The target was the catalytic domain of a pyruvate/ketoisovalerate oxidoreductase family protein from the Nitrospinae/Tectomicrobia group. Its site combined a glycine-rich loop with neighbouring helices, strands and loops.

Target sequence: MLSVRLHGRGGQGAVTAANILALAAYLEGYQVRANPFYGPERRGAPVAAFVRIDQQPIRLKSQIYQPDCIMVLDARLPHVINVLNGLKPGGTAIFNSPLFPEELPGMEQVGQIAVVDANNIAKEILGAPITNTTMVGAFARAYPIITLTAIKEAIHKNFPDDKQAELNFRAASAAYDKARIKRLEVNITLSH

Starting 63-residue minibinder: MPDFYIDGNFYEFKIAEIRDLIDAIESVIEYSRENGGDIEETEFLVEMILNQIEVIIEQLEEQ

Backbone model:
């Protein structure tokens, strides 16, 4: 099972990104569950969502406390909250950032970091930094079990207008191509 | 169709998705004001997000 936790601020589309990711994984033939994360609801508060992807039926209903992958849609959010909290040792962190993040709590457990300047990609292609669809493209770069073909189909189901769907797919495809990945050695021996 | 990939509470997830998209409309308008955005470009983006909301409403009506 692959467990993904998505983080954003209100209006940055963490729940929307989770839906698109889940639908793309379903179209690949996986069993999928998605749910929003509920903390105390406040305007401007951090928003999270969860996606579980497996080949077998998923019966888990609990929150994802130890995700395999964390996606961070807001470039400033890692400096406001502990986005890496609970990431499994050797897990993947995907950031909307032009640069690899430095000195975040929990970085010692990260096995793979992916970064992409999704704000700039979305501004150039869509006209504003609407990055939820773009960041799903970055996810596929890190997890090739989800293809751009499935993402394209998922986008067309969420955007009935062909021009809107094509622009969103161009943004996702650009993020797939431009994402930079750094693989890190994790010293899991010390965790025994 | 999509209810099997949503954690048993289809309506709660779709309502959260609508809230997310409403907030996105506000963010597009703010971005356009701050960056001197063209009214036609802003209308295109707002219509795009409204169309996403309409898809969700149709999904809610089918349940």
């Amino acid at each position: 099972m692959l467990s993904v936790r998505l983080h954003g601020r209100g209006g940055q589309g963490a729940v929307t990104a989770a839906n698109i990711l889940a639908l793309a994984a379903y179209l690949e033939g996986y069993q999928v569950r998605a749910n929003p994360f509920y903390g105390p609801e406040r305007r401007g508060a951090p928003v999270a969502a969860f996606v579980r992807i497996d080949q077998q039926p998923i019966r888990l209903k609990s929150q994802i406390y130890q995700p395999d992958c964390i996606m961070v849609l807001d470039a400033r959010l890692p400096h406001v909250i502990n986005v890496l909290n609970g990431l499994k040792p050797g897990g993947t962190a995907i950031f909307n950032s032009p640069l690899f993040p430095e000195e975040l709590p929990g970085m010692e457990q990260v096995g793979q970091i992916a970064v992409v300047d999704a704000n700039n990609i979305a501004k150039e292609i869509l006209g504003a930094p609407i990055t939820n669809t773009t960041m799903v493209g970055a996810f596929a770069r890190a997890y090739p079990i989800i293809t751009l073909t499935a993402i394209k189909e998922a986008i067309h189901k969420n955007f009935p207008d062909d021009k809107q769907a094509e622009l969103n797919f161009r943004a996702a495809s650009a993020a797939y191509d431009k994402a930079r990945i750094k693989r890190l050695e994790v010293n899991i021996t010390l965790s025994h | 169709m999509p209810d099997f990939y949503i954690d048993g509470n289809f309506y709660e997830f779709k309502i959260a998705e609508i809230r997310d998209l409403i907030d996105a409309i506000e963010s597009v308008i703010e971005y356009s004001r701050e960056n001197g955005g063209d009214i036609e470009e802003t209308e295109f983006l707002v219509e795009m997000i409204l169309n996403q909301i309409e898809v969700i409403i149709e999904q809610l009506e089918e349940q």

None of these binders was made or assayed, so all structures and outcomes are computed predictions.

The binder began with its N-terminal loop near the target's Tyr26, its first helix running past Val15 and the glycine-rich loop, and its second helix against the stretch from Phe159 to Leu167. Each candidate was compared with the baseline, the best design up to that point. Replacements always refer to binder residues.

Ala24Met, in the first helix, was predicted to be beneficial. Alanine had only grazed the target's Gly11, whereas methionine packed against both Gly11 and Ile130. The longer, flexible nonpolar chain probably filled space between two target loops. The binder's Asp23 also shifted its contact from the target's Gly10 to Arg43. Met24 entered the baseline.

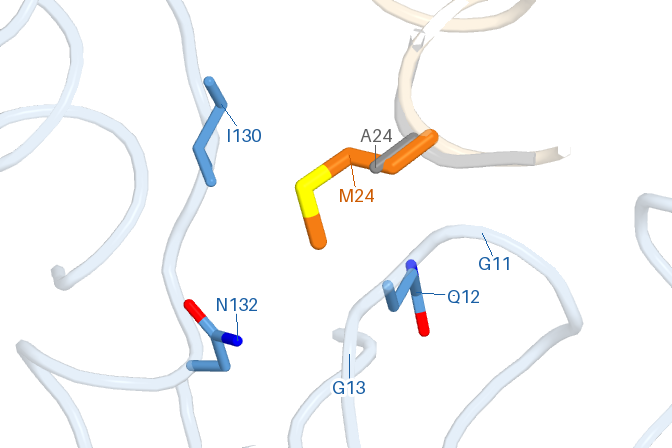
Ala24Met near the target's Gly11 and Ile130, with the old side chain gray, the new one orange and target residues blue. Throughout, dashed lines are the polar contacts of just the one model drawn; the description keeps to bonds found in a majority of the models.

Val55Leu, in the second helix, was predicted to be neutral. Leucine kept valine's contact with the target's Pro160 and reached Asn158 as well, but the added reach brought no evident advantage, and valine stayed.

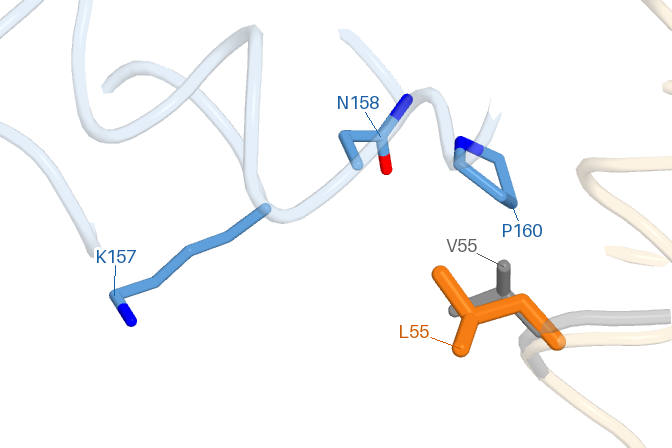
Val55Leu beside the target's Lys157, Asn158 and Pro160.

For Glu47Ile, the prediction was no real change. Both side chains merely brushed the target's Gln164 from the second helix, so the switch from charged to nonpolar probably had little surface to act on.

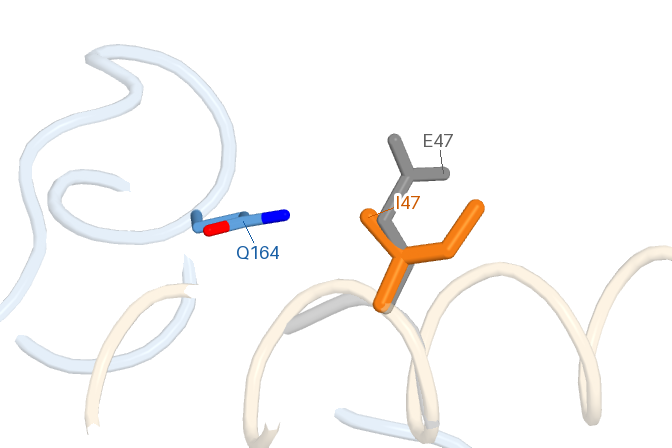
Glu47Ile and the target's Gln164.

Asp23Phe was predicted to be beneficial. Aspartate had rested against the target's Arg43 alone, while the ring lay against Gly10 and the loop from Pro40 through Arg43. Although that loop carries charges, its backbone, proline and side-chain carbons offer surface that an aromatic ring can cover, which may explain the gain. The baseline now carried Phe23 and Met24, and the next candidates were built on it.

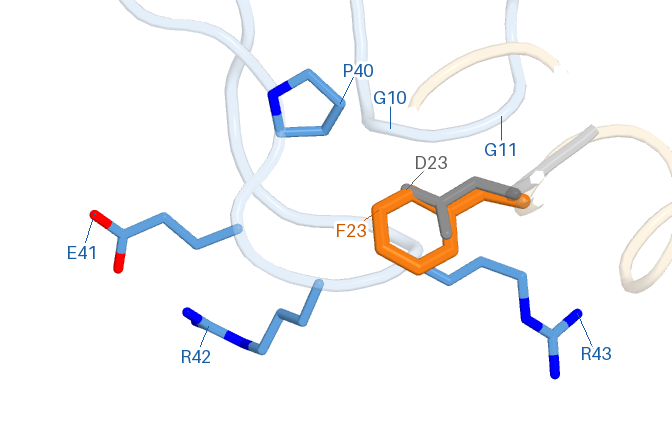
Asp23Phe with the target's Gly10, Gly11 and Pro40 through Arg43.

Phe44Asp came out neutral in the prediction. In the second helix, phenylalanine had packed against the target's Lys163, Gln164 and Leu167, and aspartate kept only a glancing contact with Gln164. The contacts did not explain why so much packing was dispensable. Phe44 was retained.

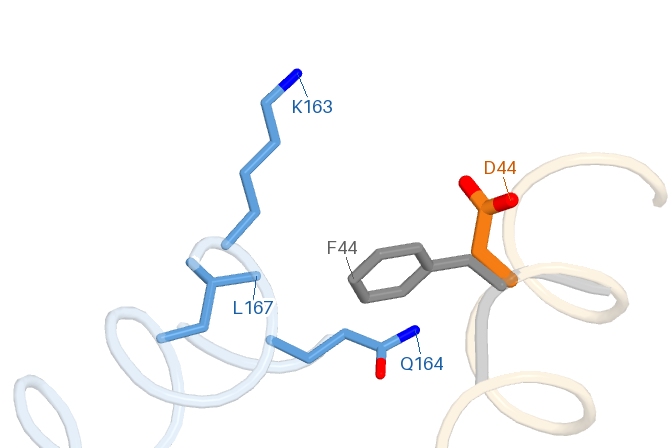
Phe44Asp facing the target's Lys163, Gln164 and Leu167.

Pro2Trp was also predicted to be neutral. At the start of the N-terminal loop, tryptophan exchanged proline's contact with the target's Tyr26 for contacts with Leu23 and Lys157, apparently an even trade.

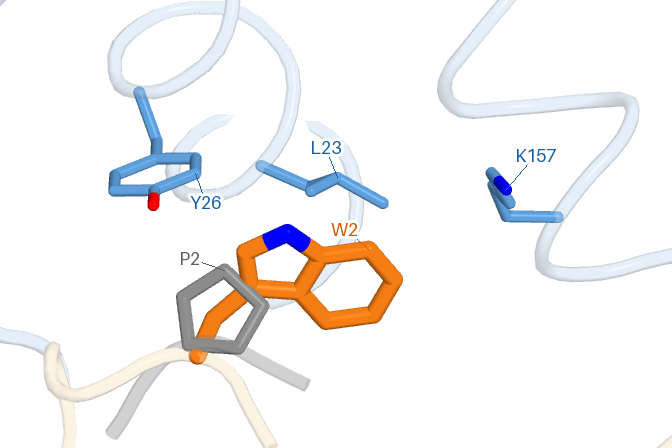
Pro2Trp among the target's Leu23, Tyr26 and Lys157.

Asn9Tyr made no appreciable predicted difference. Asparagine, early in the first helix, had skimmed the target's Asn35 and Pro36. Tyrosine settled against Asn35, but that firmer contact did not improve on the baseline.

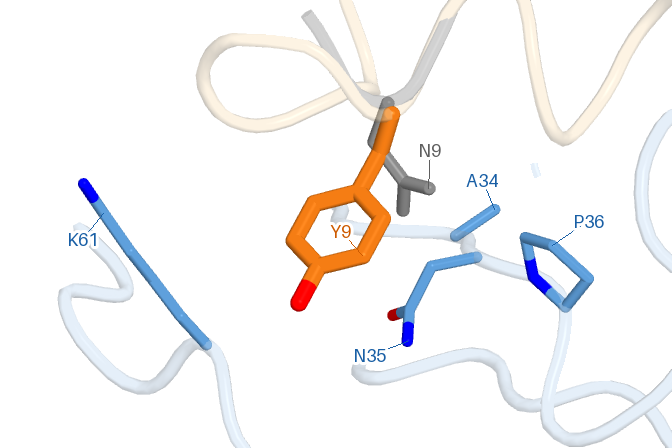
Asn9Tyr near the target's Ala34, Asn35 and Pro36.

The predicted effect of Phe4Trp was neutral. In the N-terminal loop, phenylalanine had packed against the target's Ala22, Leu23, Tyr26, Val32 and Arg33, with a backbone-to-backbone hydrogen bond to Ala34. Tryptophan lost that bond and the Arg33 contact but kept the rest, suggesting that this largely hydrophobic patch accepted either ring.

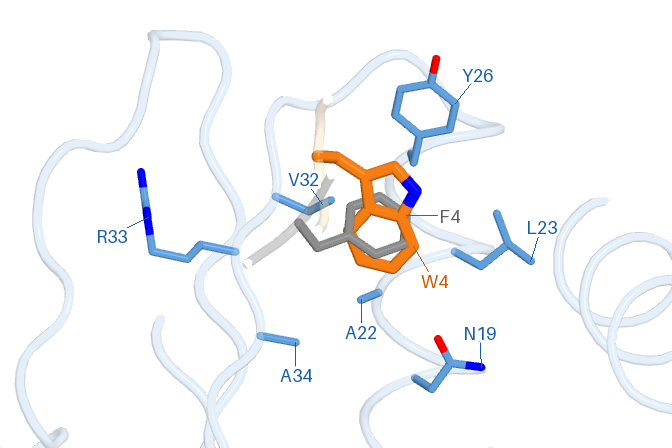
Phe4Trp against the target's Ala22, Leu23, Tyr26 and Val32 through Ala34.

Asn9Phe was predicted to be neutral. The ring found no stable contact in place of asparagine's light touch on the target's Asn35 and Pro36. Together with the tyrosine result, this suggested that position 9 contributed little.

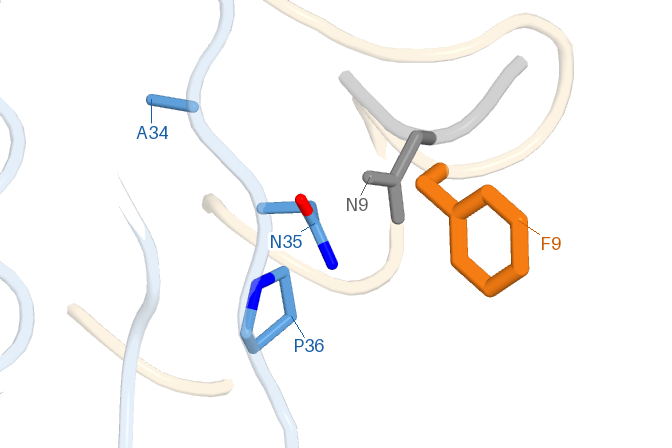
Asn9Phe alongside the target's Ala34, Asn35 and Pro36.

Glu17Val, in the first helix, left predicted binding about the same. Glutamate had packed on the target's Val15 and Thr16 and hydrogen-bonded to Thr16. Valine gave up the bond, kept the packing and added Asn19, while the binder's Asp20 gained a hydrogen bond to the backbone of Val15. These gains may have offset the loss. Glu17 remained in the baseline.

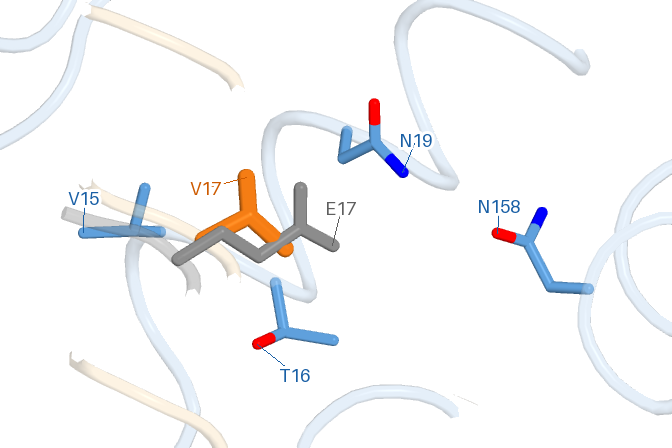
Glu17Val with the target's Val15, Thr16 and Asn19.

Phe23Lys was predicted to be deleterious. Lysine touched only the target's Gly10, abandoning the ring's contacts from Pro40 through Arg43, and the binder's Phe4 lost part of its hold too. A slender chain probably covered this loop poorly, and its positive charge may have been unwelcome near Arg42 and Arg43.

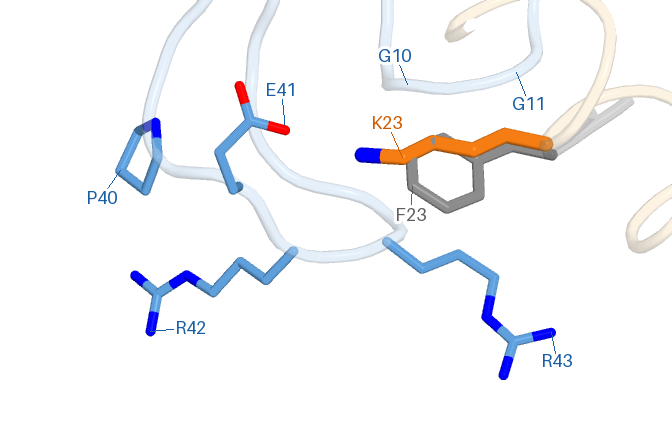
Phe23Lys beside the target's Gly10 and Pro40 through Arg43.

Val55Phe had a deleterious predicted effect. Like leucine, phenylalanine added the target's Asn158 to valine's Pro160 contact. Here, however, the binder's Phe44 lost contact with Gln164, and its Met48 with Phe159. The rigid ring may have nudged the second helix out of place where the smaller aliphatic residues fitted.

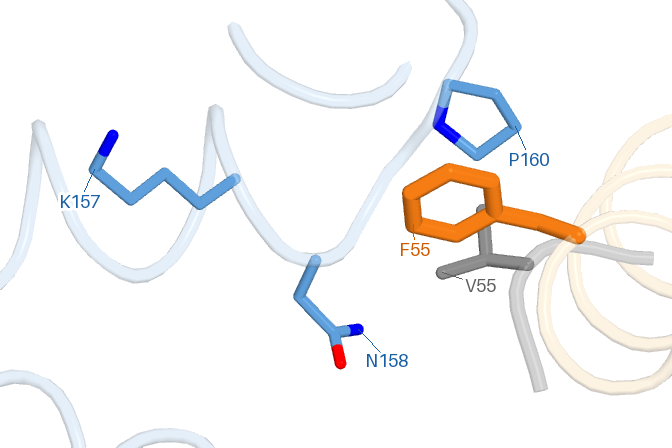
Val55Phe next to the target's Lys157, Asn158 and Pro160.

Glu17Tyr was predicted to be strongly deleterious. Tyrosine still packed on the target's Val15 and Thr16, but hydrogen-bonded to Asn158 instead of Thr16. The binder's Phe13 lost contact with Asn19 and Ala34, and its Asp20 lost a hydrogen bond to the Ala14 backbone. Accommodating the ring probably disturbed the seating of the first helix.

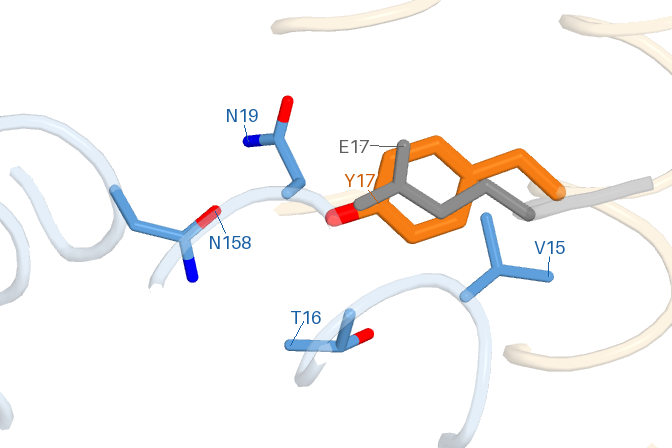
Glu17Tyr among the target's Val15, Thr16, Asn19 and Asn158.

Asp20Tyr, too, was strongly deleterious in the prediction. From the first helix, aspartate had hydrogen-bonded to the backbone of the target's Gly11, Gly13 and Ala14 and packed on Gly13 and Pro40. A small carboxylate is well suited to the backbone NH groups of a glycine-rich loop, and a bulky, uncharged tyrosine probably could not take its place. The candidate could not be placed reliably, so its own contacts were unknown.

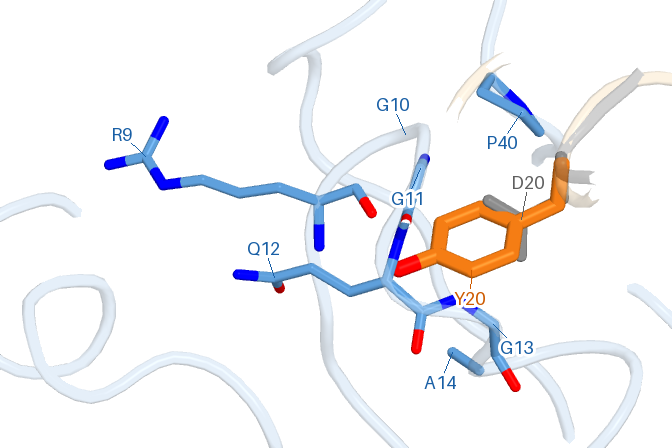
Asp20Tyr, overlaid on the baseline's pose, with the target's Arg9 through Ala14 and Pro40.

Glu17Thr was predicted to be deleterious. Threonine retained the target's Val15 but lost both the packing and the hydrogen bond with Thr16, and the binder's Asp20 again lost its bond to Ala14. Since the similarly sized valine had been tolerated, shortness alone was not the explanation. The two deleterious replacements here both disturbed Asp20's bond to Ala14, a possible common cause.

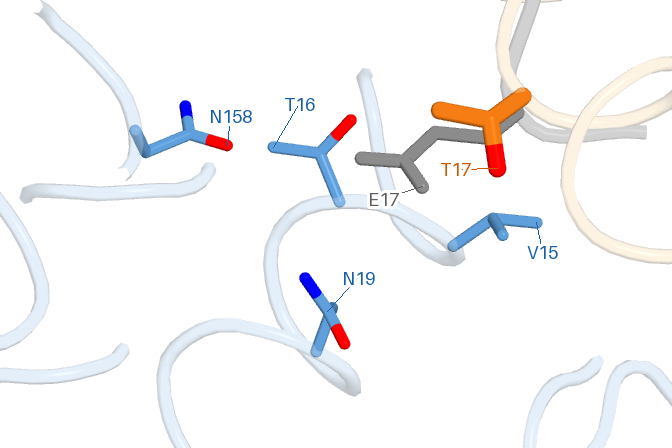
Glu17Thr near the target's Val15, Thr16 and Asn19.

For Met24Asp, the predicted effect was strongly deleterious. Methionine had packed against the target's Gly11, Gln12 and Ile130, and with aspartate no trustworthy binding pose emerged. Any explanation was therefore tentative, but a short, charged side chain would lose that packing and be costly to bury beside isoleucine.

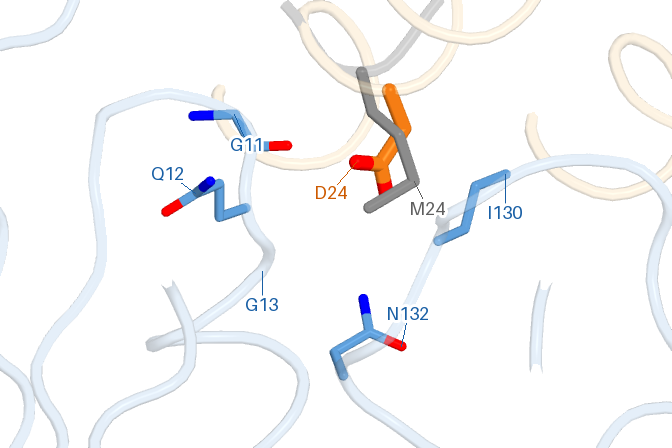
Met24Asp with the target's Gly11, Gln12, Gly13, Ile130 and Asn132.

Glu30Ile was predicted to be neutral. It replaced a salt bridge from the first helix to the target's Arg43 with a faint contact. The bridge may have been expendable because the binder's Glu26 also paired with that arginine. Glu30 was kept.

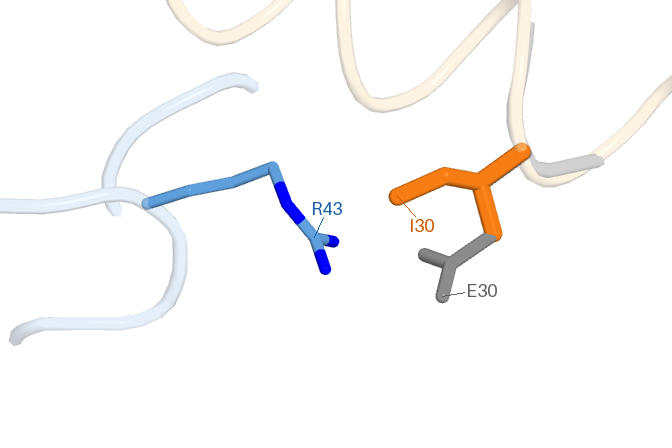
Glu30Ile and the target's Arg43.

Ile6Leu gave a neutral prediction. Isoleucine had packed on the target's Arg33 and Lys61, whereas leucine lay against Ala34. The binder's Tyr5 gained contact with Val32, while its Pro2 lost Tyr26 and its Phe4 lost Val32 and the backbone bond to Ala34. The N-terminal loop seemed able to rearrange at little cost, and the baseline stood.

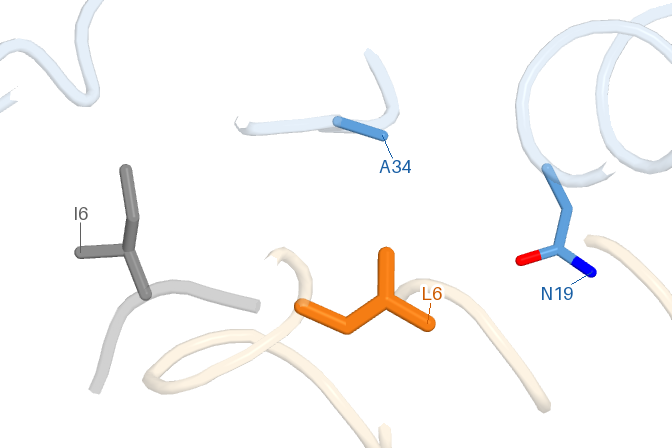
Ile6Leu near the target's Asn19 and Ala34, with the old binder overlaid on the new pose.

The best design overall was Asp23Phe/Ala24Met. It was predicted to bind far better than the starting design, and its interface was modelled with confidence.

Final sequence: MPDFYIDGNFYEFKIAEIRDLIFMIESVIEYSRENGGDIEETEFLVEMILNQIEVIIEQLEEQ

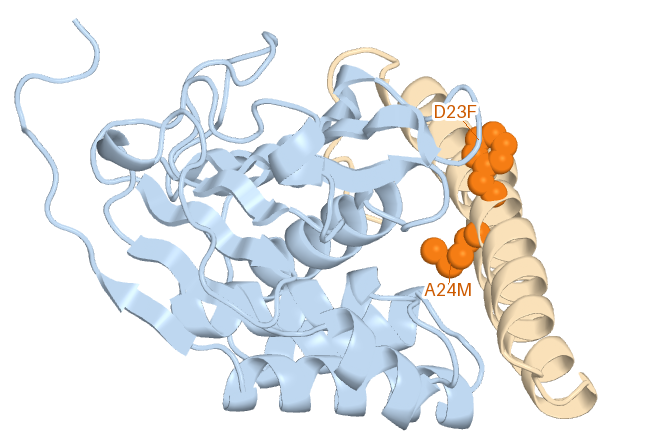
The final complex, with the target pale blue, the binder pale orange and the side chains of Phe23 and Met24 as orange spheres.

The predictions favored a binder whose first helix fitted closely around the target's glycine-rich loop. That meant aspartate at binder position 20 to meet the backbone of Gly11, Gly13 and Ala14, an aromatic ring at 23 to cover Gly10 and Pro40 through Arg43, and a long nonpolar chain at 24 to reach Ile130. Tyrosine at 20, lysine at 23 and aspartate at 24 were the choices to avoid. Against the target's Val15 and Thr16, position 17 accepted glutamate or valine but disfavored threonine and especially tyrosine. Beside Pro160, position 55 suited valine or leucine rather than phenylalanine.

Binder positions 2, 4, 6, 9, 30, 44 and 47 tolerated the replacements tried without predicted gain, although position 4 was only sampled with aromatic rings. The binder's Phe13, Tyr31 and Met48 also packed against the target but were never varied, so their importance remained open. Overall, the predictions favored nonpolar packing at 23 and 24 that left the hydrogen bonds of Asp20 intact.